# Editing a minibinder against a DUF503 protein

An exposed β-sheet poses a mixed chemical problem: nonpolar side chains lie beside polar backbone groups, and a binder must displace water from both. Here the sheet belongs to a DUF503 domain-containing protein from Acidimicrobiia, and the binder is a helical protein of 80 residues.

Target sequence: MYASVLIVDLRLPLTDSLKAKRAAITPVLEGARRRHKVAVSEVGRQDDRRRSELAFATVASSEHQAREVLDAVERFVWSFPELEIVSSRRGWLEEEETS

Starting binder: SPEISDAELIAKVQNVIATIFAGGSVEEVKAALSEINVKQASDEQKKFVIKLFKFLVRYNLVPKELLDALRDFVRDLRHN

A model of the two together, with the target as the first chain:
Amino acid sequence: MYASVLIVDLRLPLTDSLKAKRAAITPVLEGARRRHKVAVSEVGRQDDRRRSELAFATVASSEHQAREVLDAVERFVWSFPELEIVSSRRGWLEEEETS
Amino acid sequence: SPEISDAELIAKVQNVIATIFAGGSVEEVKAALSEINVKQASDEQKKFVIKLFKFLVRYNLVPKELLDALRDFVRDLRHN
Repeated sequence: MYASVLIVDLRLPLTDSLKAKRAAITPVLEGARRRHKVAVSEVGRQDDRRRSELAFATVASSEHQAREVLDAVERFVWSFPELEIVSSRRGWLEEEETS
Repeated sequence: SPEISDAELIAKVQNVIATIFAGGSVEEVKAALSEINVKQASDEQKKFVIKLFKFLVRYNLVPKELLDALRDFVRDLRHN
């Protein structure tokens, strides 16, 4: 079993309120969840109308599946022209081998 | 009791993570945790689940309100 997390730090240069930010990131979160069956959340910068930190997490039976899912999610986030990806980072966990 | 499959465990653990990320209440997260068949999990499966929840905490992906529920579940998992 494998787990992977993608954390994306976003800039939203055209949003001028927290309500407008929420409207801009909701399609990203809900779209990723539906398309790629990942857990999704805003995990940072909740009080900044021009920034957002999003997390996407998956557990899979194979390393390849876990990597492909998050690669697809990152490409999906890139598809939103109003968002600028400032940085991304990944965490990886695999089942511990015995012996 | 027969061991649960990795696929069954993955589905239940993914549901716990999804519930946490969706802003689920303590009660909703406990309900999701209760669906994990701890007595049927292998030692390797238990170790993975423990490491996974600690990994989520290390990445600050778990709201403070839920830390006690996860800690209690990990304790139960280690003792079964």

The binder meets the target mainly through helices 1 and 3. Each mutant is made from the running best, initially this starting design. All structures and effects on binding are computed, not measured.

## K51R

This edit is predicted to help binding. In helix 3, K51 touches target L93 and forms a salt bridge with target E96. Arginine keeps both interactions, lies against E96 and adds a hydrogen bond to the backbone of target E94. Its broad guanidinium group probably helps by reaching several acceptors at once. K51R is carried forward.

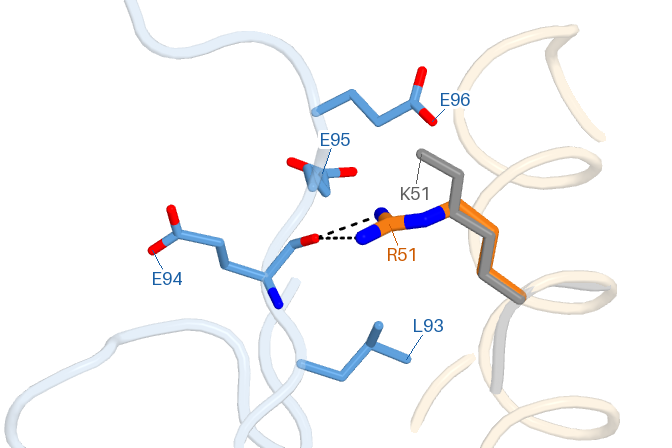
K51R beside target L93, E94, E95 and E96, with the old side chain gray, the new one orange and target residues blue. Here and below, any dashes link polar atoms that lie close in one sampled model; the text follows the consensus of the predictions, so the two can differ.

## D6S and L61I

This mutant is expected to associate far less readily than the running best. In helix 1, serine only grazes target M1, against which D6 rests. In a binder loop, L61 spans target V5 and V43, whereas β-branched isoleucine reaches only V43. Binder Y59 also loses V5, although binder F48 gains target E94. Either edit could be responsible, and neither is kept.

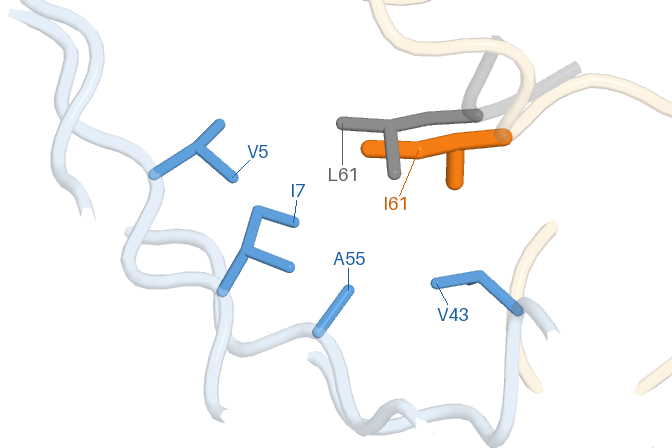
L61I beside target V5, I7, V43 and A55.

## I10F and Y59L

Relative to the running best, these edits give a much poorer predicted binder. In helix 1, phenylalanine meets the same target residues as I10: M1, V59, A60 and S61. Neighboring binder L9 loses M1, however, suggesting that the ring disturbs the fit. In helix 3, leucine keeps tyrosine's contact with target V5 but falls short of G91. The effects cannot be separated, and both edits are dropped.

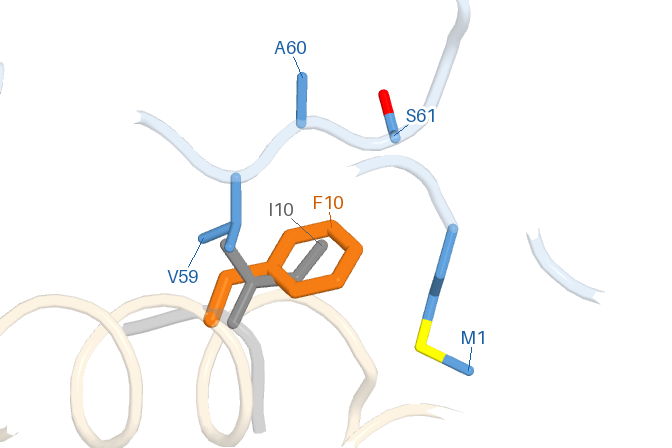
I10F beside target M1, V59, A60 and S61.

## Q14N and A18V

Computed binding strength is lower than for the running best. In helix 1, Q14 hydrogen-bonds to the target backbone at A57 and V59. Asparagine, shorter by a methylene, retains only the bond to V59. A turn away, V18 makes fuller contact with target A39 than alanine does. The lost bond may outweigh that gain, and the pair is discarded.

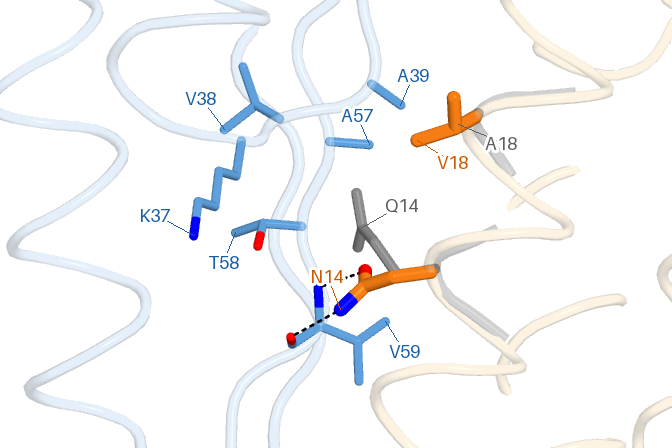
Q14N and A18V beside target K37 to A39 and A57 to V59.

## L9V and F55Y

With these edits, the binder is predicted to grip more loosely. Valine preserves the contact of binder L9 with target M1. In helix 3, F55 lies across target V5, G91, W92 and L93. Tyrosine loses W92, while binder Y59 loses V5 and G91. The added hydroxyl may suit this largely nonpolar patch poorly, though L9V could contribute. Neither edit is kept.

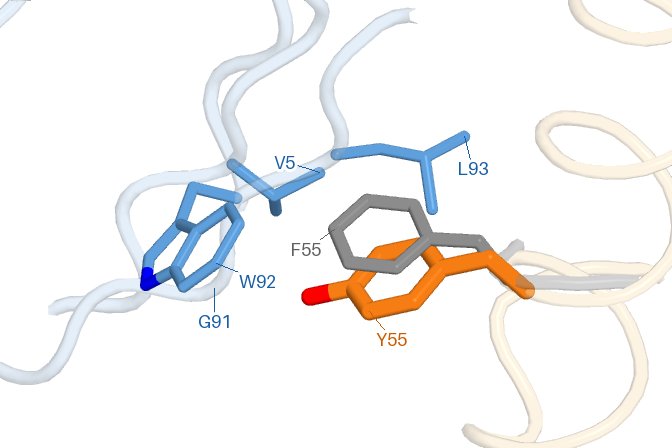
F55Y beside target V5, G91, W92 and L93.

## I17T and Y59Q

The target is expected to find this mutant an essentially unchanged partner. In helix 1, threonine touches target A39 as isoleucine does. Binder Q59 keeps target V5 and trades G91 for a hydrogen bond to target R89. Elsewhere, helix 1 gains contacts while binder L52 loses target L93. These changes may cancel, and the running best stands.

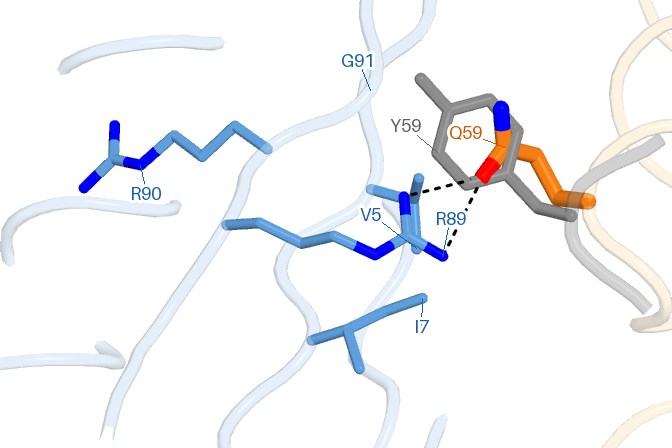
Y59Q beside target V5, I7, R89 and G91.

## Y59H

This edit seems not to matter for predicted binding. Histidine gives up tyrosine's contacts with target V5 and G91 and hydrogen-bonds to target R89. As with glutamine, a polar interaction appears to compensate for lost packing. The running best retains tyrosine.

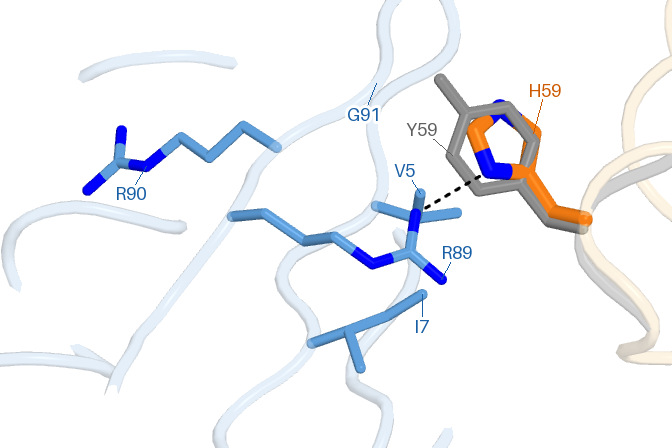
Y59H beside target V5, I7, R89 and G91.

## I10Y

This mutant is predicted to associate far less readily than the running best. Binder I10 nestles among target M1, V59, A60 and S61, but the tyrosine mutant cannot be placed reliably, so its contacts are unknown. The loss belongs to this edit alone, plausibly because the site lacks room for a ring. Isoleucine stays.

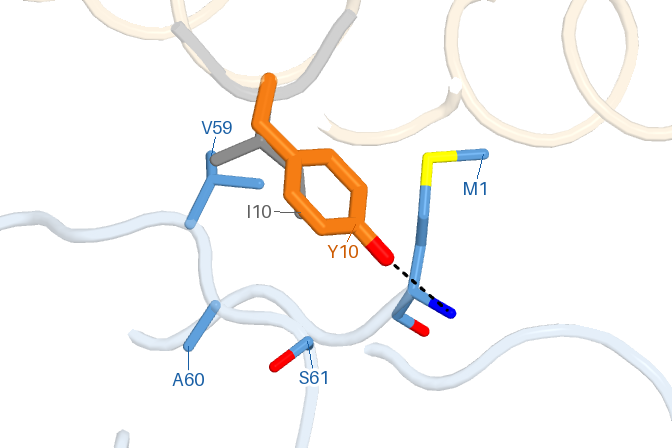
I10Y beside target M1, V59, A60 and S61.

## I10W and F48Y

These edits make a much poorer modelled binder, with no dependable bound arrangement. Tryptophan puts a still larger ring at binder position 10. In helix 3, F48 contacts target M1, Y2, V59, L93 and E95, where an added hydroxyl might be costly to bury. Given the I10Y result, tryptophan could explain the loss, leaving the effect of F48Y unknown. Both are dropped.

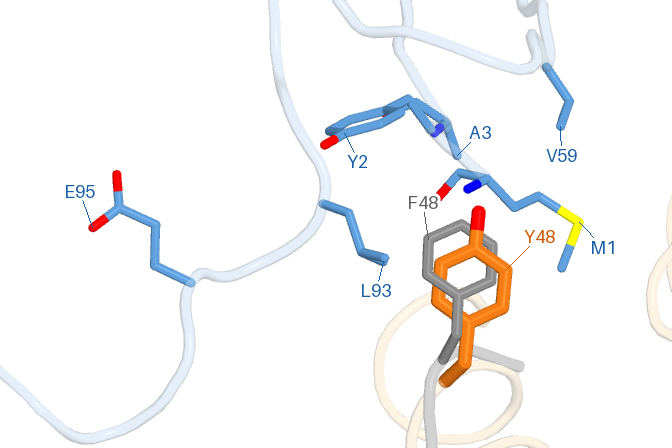
F48Y beside target M1, Y2, A3, V59, L93 and E95.

## Q14M and Y59H

Predicted binding strength is higher than for the running best. Methionine replaces glutamine's hydrogen bonds to the target backbone with packing against target V38, T58 and V59. Binder H59 keeps target V5, loses G91 and bonds to R89.

Because Y59H alone makes little difference in the same background, the gain points to Q14M. A flexible nonpolar chain can cover the valines without the cost of stripping water from an amide, which may explain the advantage. Both edits are carried forward.

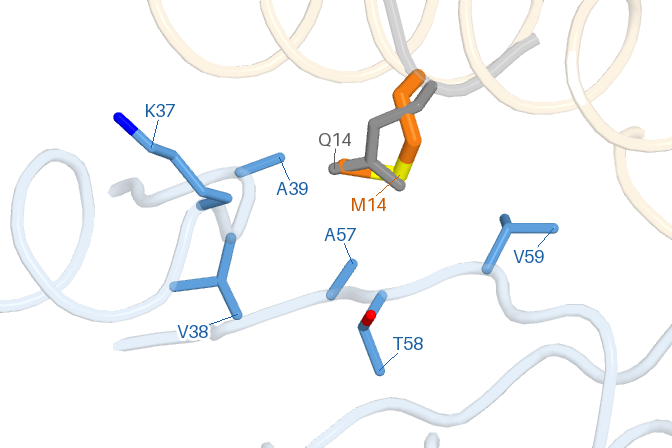
Q14M beside target V38, A57, T58 and V59.

## F21L and V74L

Once these edits are made, the expected grip is looser. In helix 1, F21 covers target A39, V40, S41, A55 and A57. Leucine preserves the backbone hydrogen bond to S41 but misses A55 and A57, and binder L61 loses target V5. Position 74, in binder helix 4, makes no lasting target contact with either side chain. Loss of the ring is the likelier cause, though V74L could affect the fold. Neither is kept.

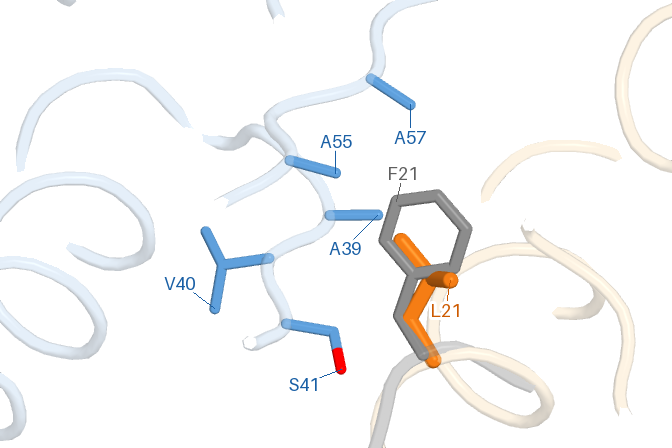
F21L beside target A39, V40, S41, A55 and A57.

## L52W and L61E

The target is predicted to find this mutant a far looser partner. Before the edits, binder L52 in helix 3 touches target L93, and binder L61 covers target V5 and V43. Afterward, no trustworthy complex emerges. Tryptophan may crowd the interface, or glutamate may bring an unpaired charge against the valines. Both leucines stay.

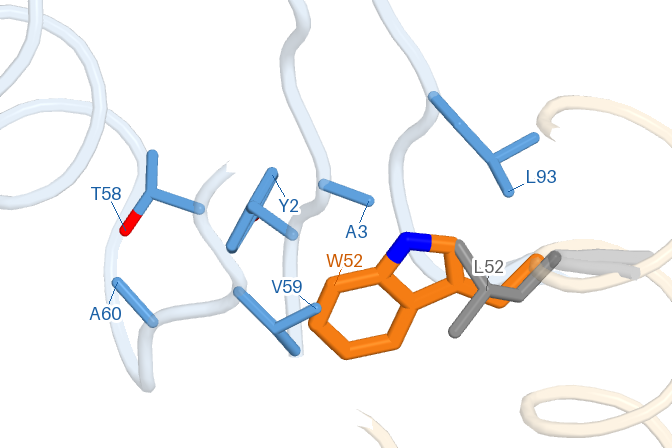
L52W, laid onto the earlier design's pose, beside target Y2, A3, V59 and L93.

## F55L and H59Y

Together these edits are predicted to help binding. Binder L55 retains phenylalanine's contacts with target V5, G91, W92 and L93. The restored Y59 gives up the bond to target R89 and covers I7 and G91 as well as V5.

Nearby, binder F48 and L52 gain target A3, and binder R58 forms a salt bridge with target E94, while binder I10 loses target S61 and L52 loses target L93. The smaller leucine may let helix 3 settle differently on the sheet. Both edits are carried forward.

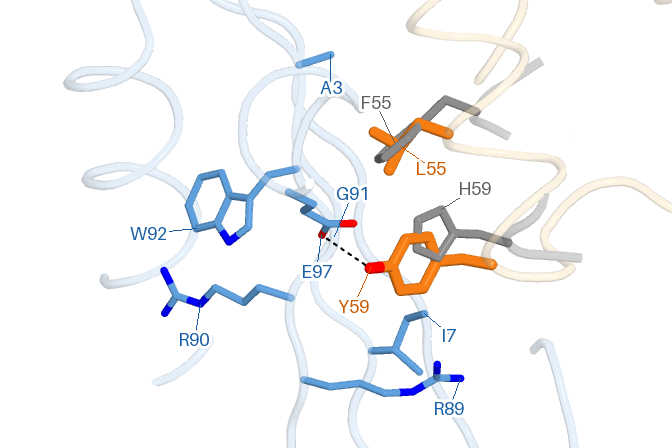
F55L and H59Y beside target A3, I7, R89, G91 and W92.

## K64P

This mutant is expected to associate about as readily as the running best. Neither lysine nor proline at this helix 4 position makes persistent contact with the target. Proline can disrupt a helix, but it is often tolerated near the start of one, as it seems to be here. The edit is not kept.

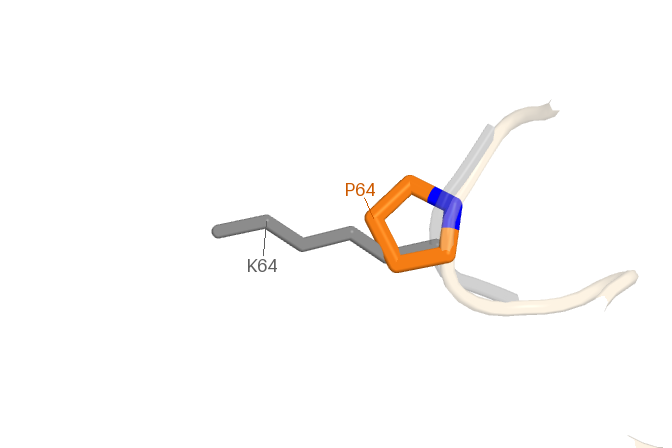
K64P, with no target residue near enough to draw.

## E8D and Y59H

These edits give a roughly equivalent predicted binder. Neither acid at binder position 8, in helix 1, steadily engages the target. Histidine keeps tyrosine's contacts with target V5, I7 and G91 and adds a hydrogen bond to R89, without evident benefit. This suggests that F55L drives the earlier gain made alongside H59Y. The running best stands.

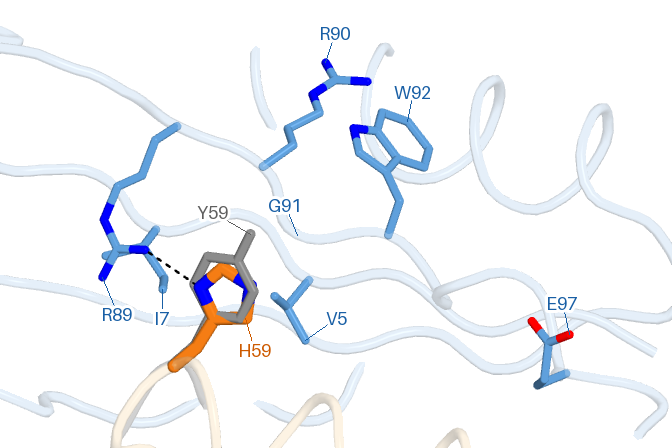
Y59H beside target V5, I7, R89, G91 and W92.

## S34G and H79S

Computed binding strength is about level with the running best. These binder positions, in helices 2 and 4, have no sustained target contact before or after editing, which probably explains the indifference. Neither edit is kept.

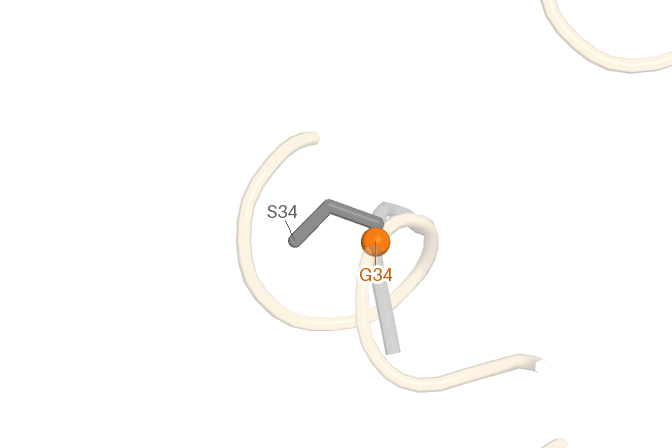
S34G, with no target residue near enough to draw.

## K51R, Q14M and F55L combined

The overall best carries these three edits, with position 59 back at its original tyrosine. It is predicted to bind far better than the starting design, and its interface is modelled with confidence.

Final binder: SPEISDAELIAKVMNVIATIFAGGSVEEVKAALSEINVKQASDEQKKFVIRLFKLLVRYNLVPKELLDALRDFVRDLRHN

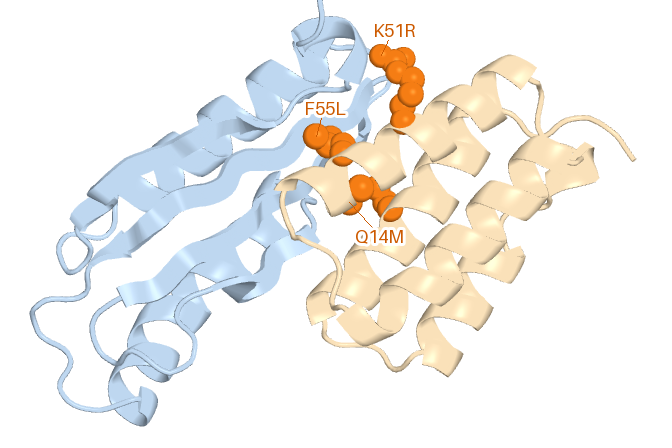
The final complex, with the target pale blue, the binder pale orange and the side chains changed by Q14M, K51R and F55L as orange spheres.

The predictions favor a largely nonpolar face with carefully sized side chains. On binder helix 1, that means compact I10 beside target M1 and V59, flexible M14 across target V38, T58 and V59, and probably aromatic F21 reaching target A55 and A57. On helix 3, F48 and L52 cover target A3, and leucine appears preferable to a ring at position 55. Binder L61 extends this face over target V5 and V43.

Positive side chains suit the target's acidic tail. Binder R58 pairs with target E94, and arginine is favored over lysine at binder position 51, although it retains only its contact with target L93 in the final model. Binder position 59 accepts tyrosine or histidine.

The clearest thing to avoid is an aromatic ring at binder position 10. Less certainly, because the edits come in pairs, the predictions disfavor shortening D6, Q14 or F21, adding bulk at 52 or a hydroxyl at 55, placing leucine at 59, and introducing β-branching or charge at 61.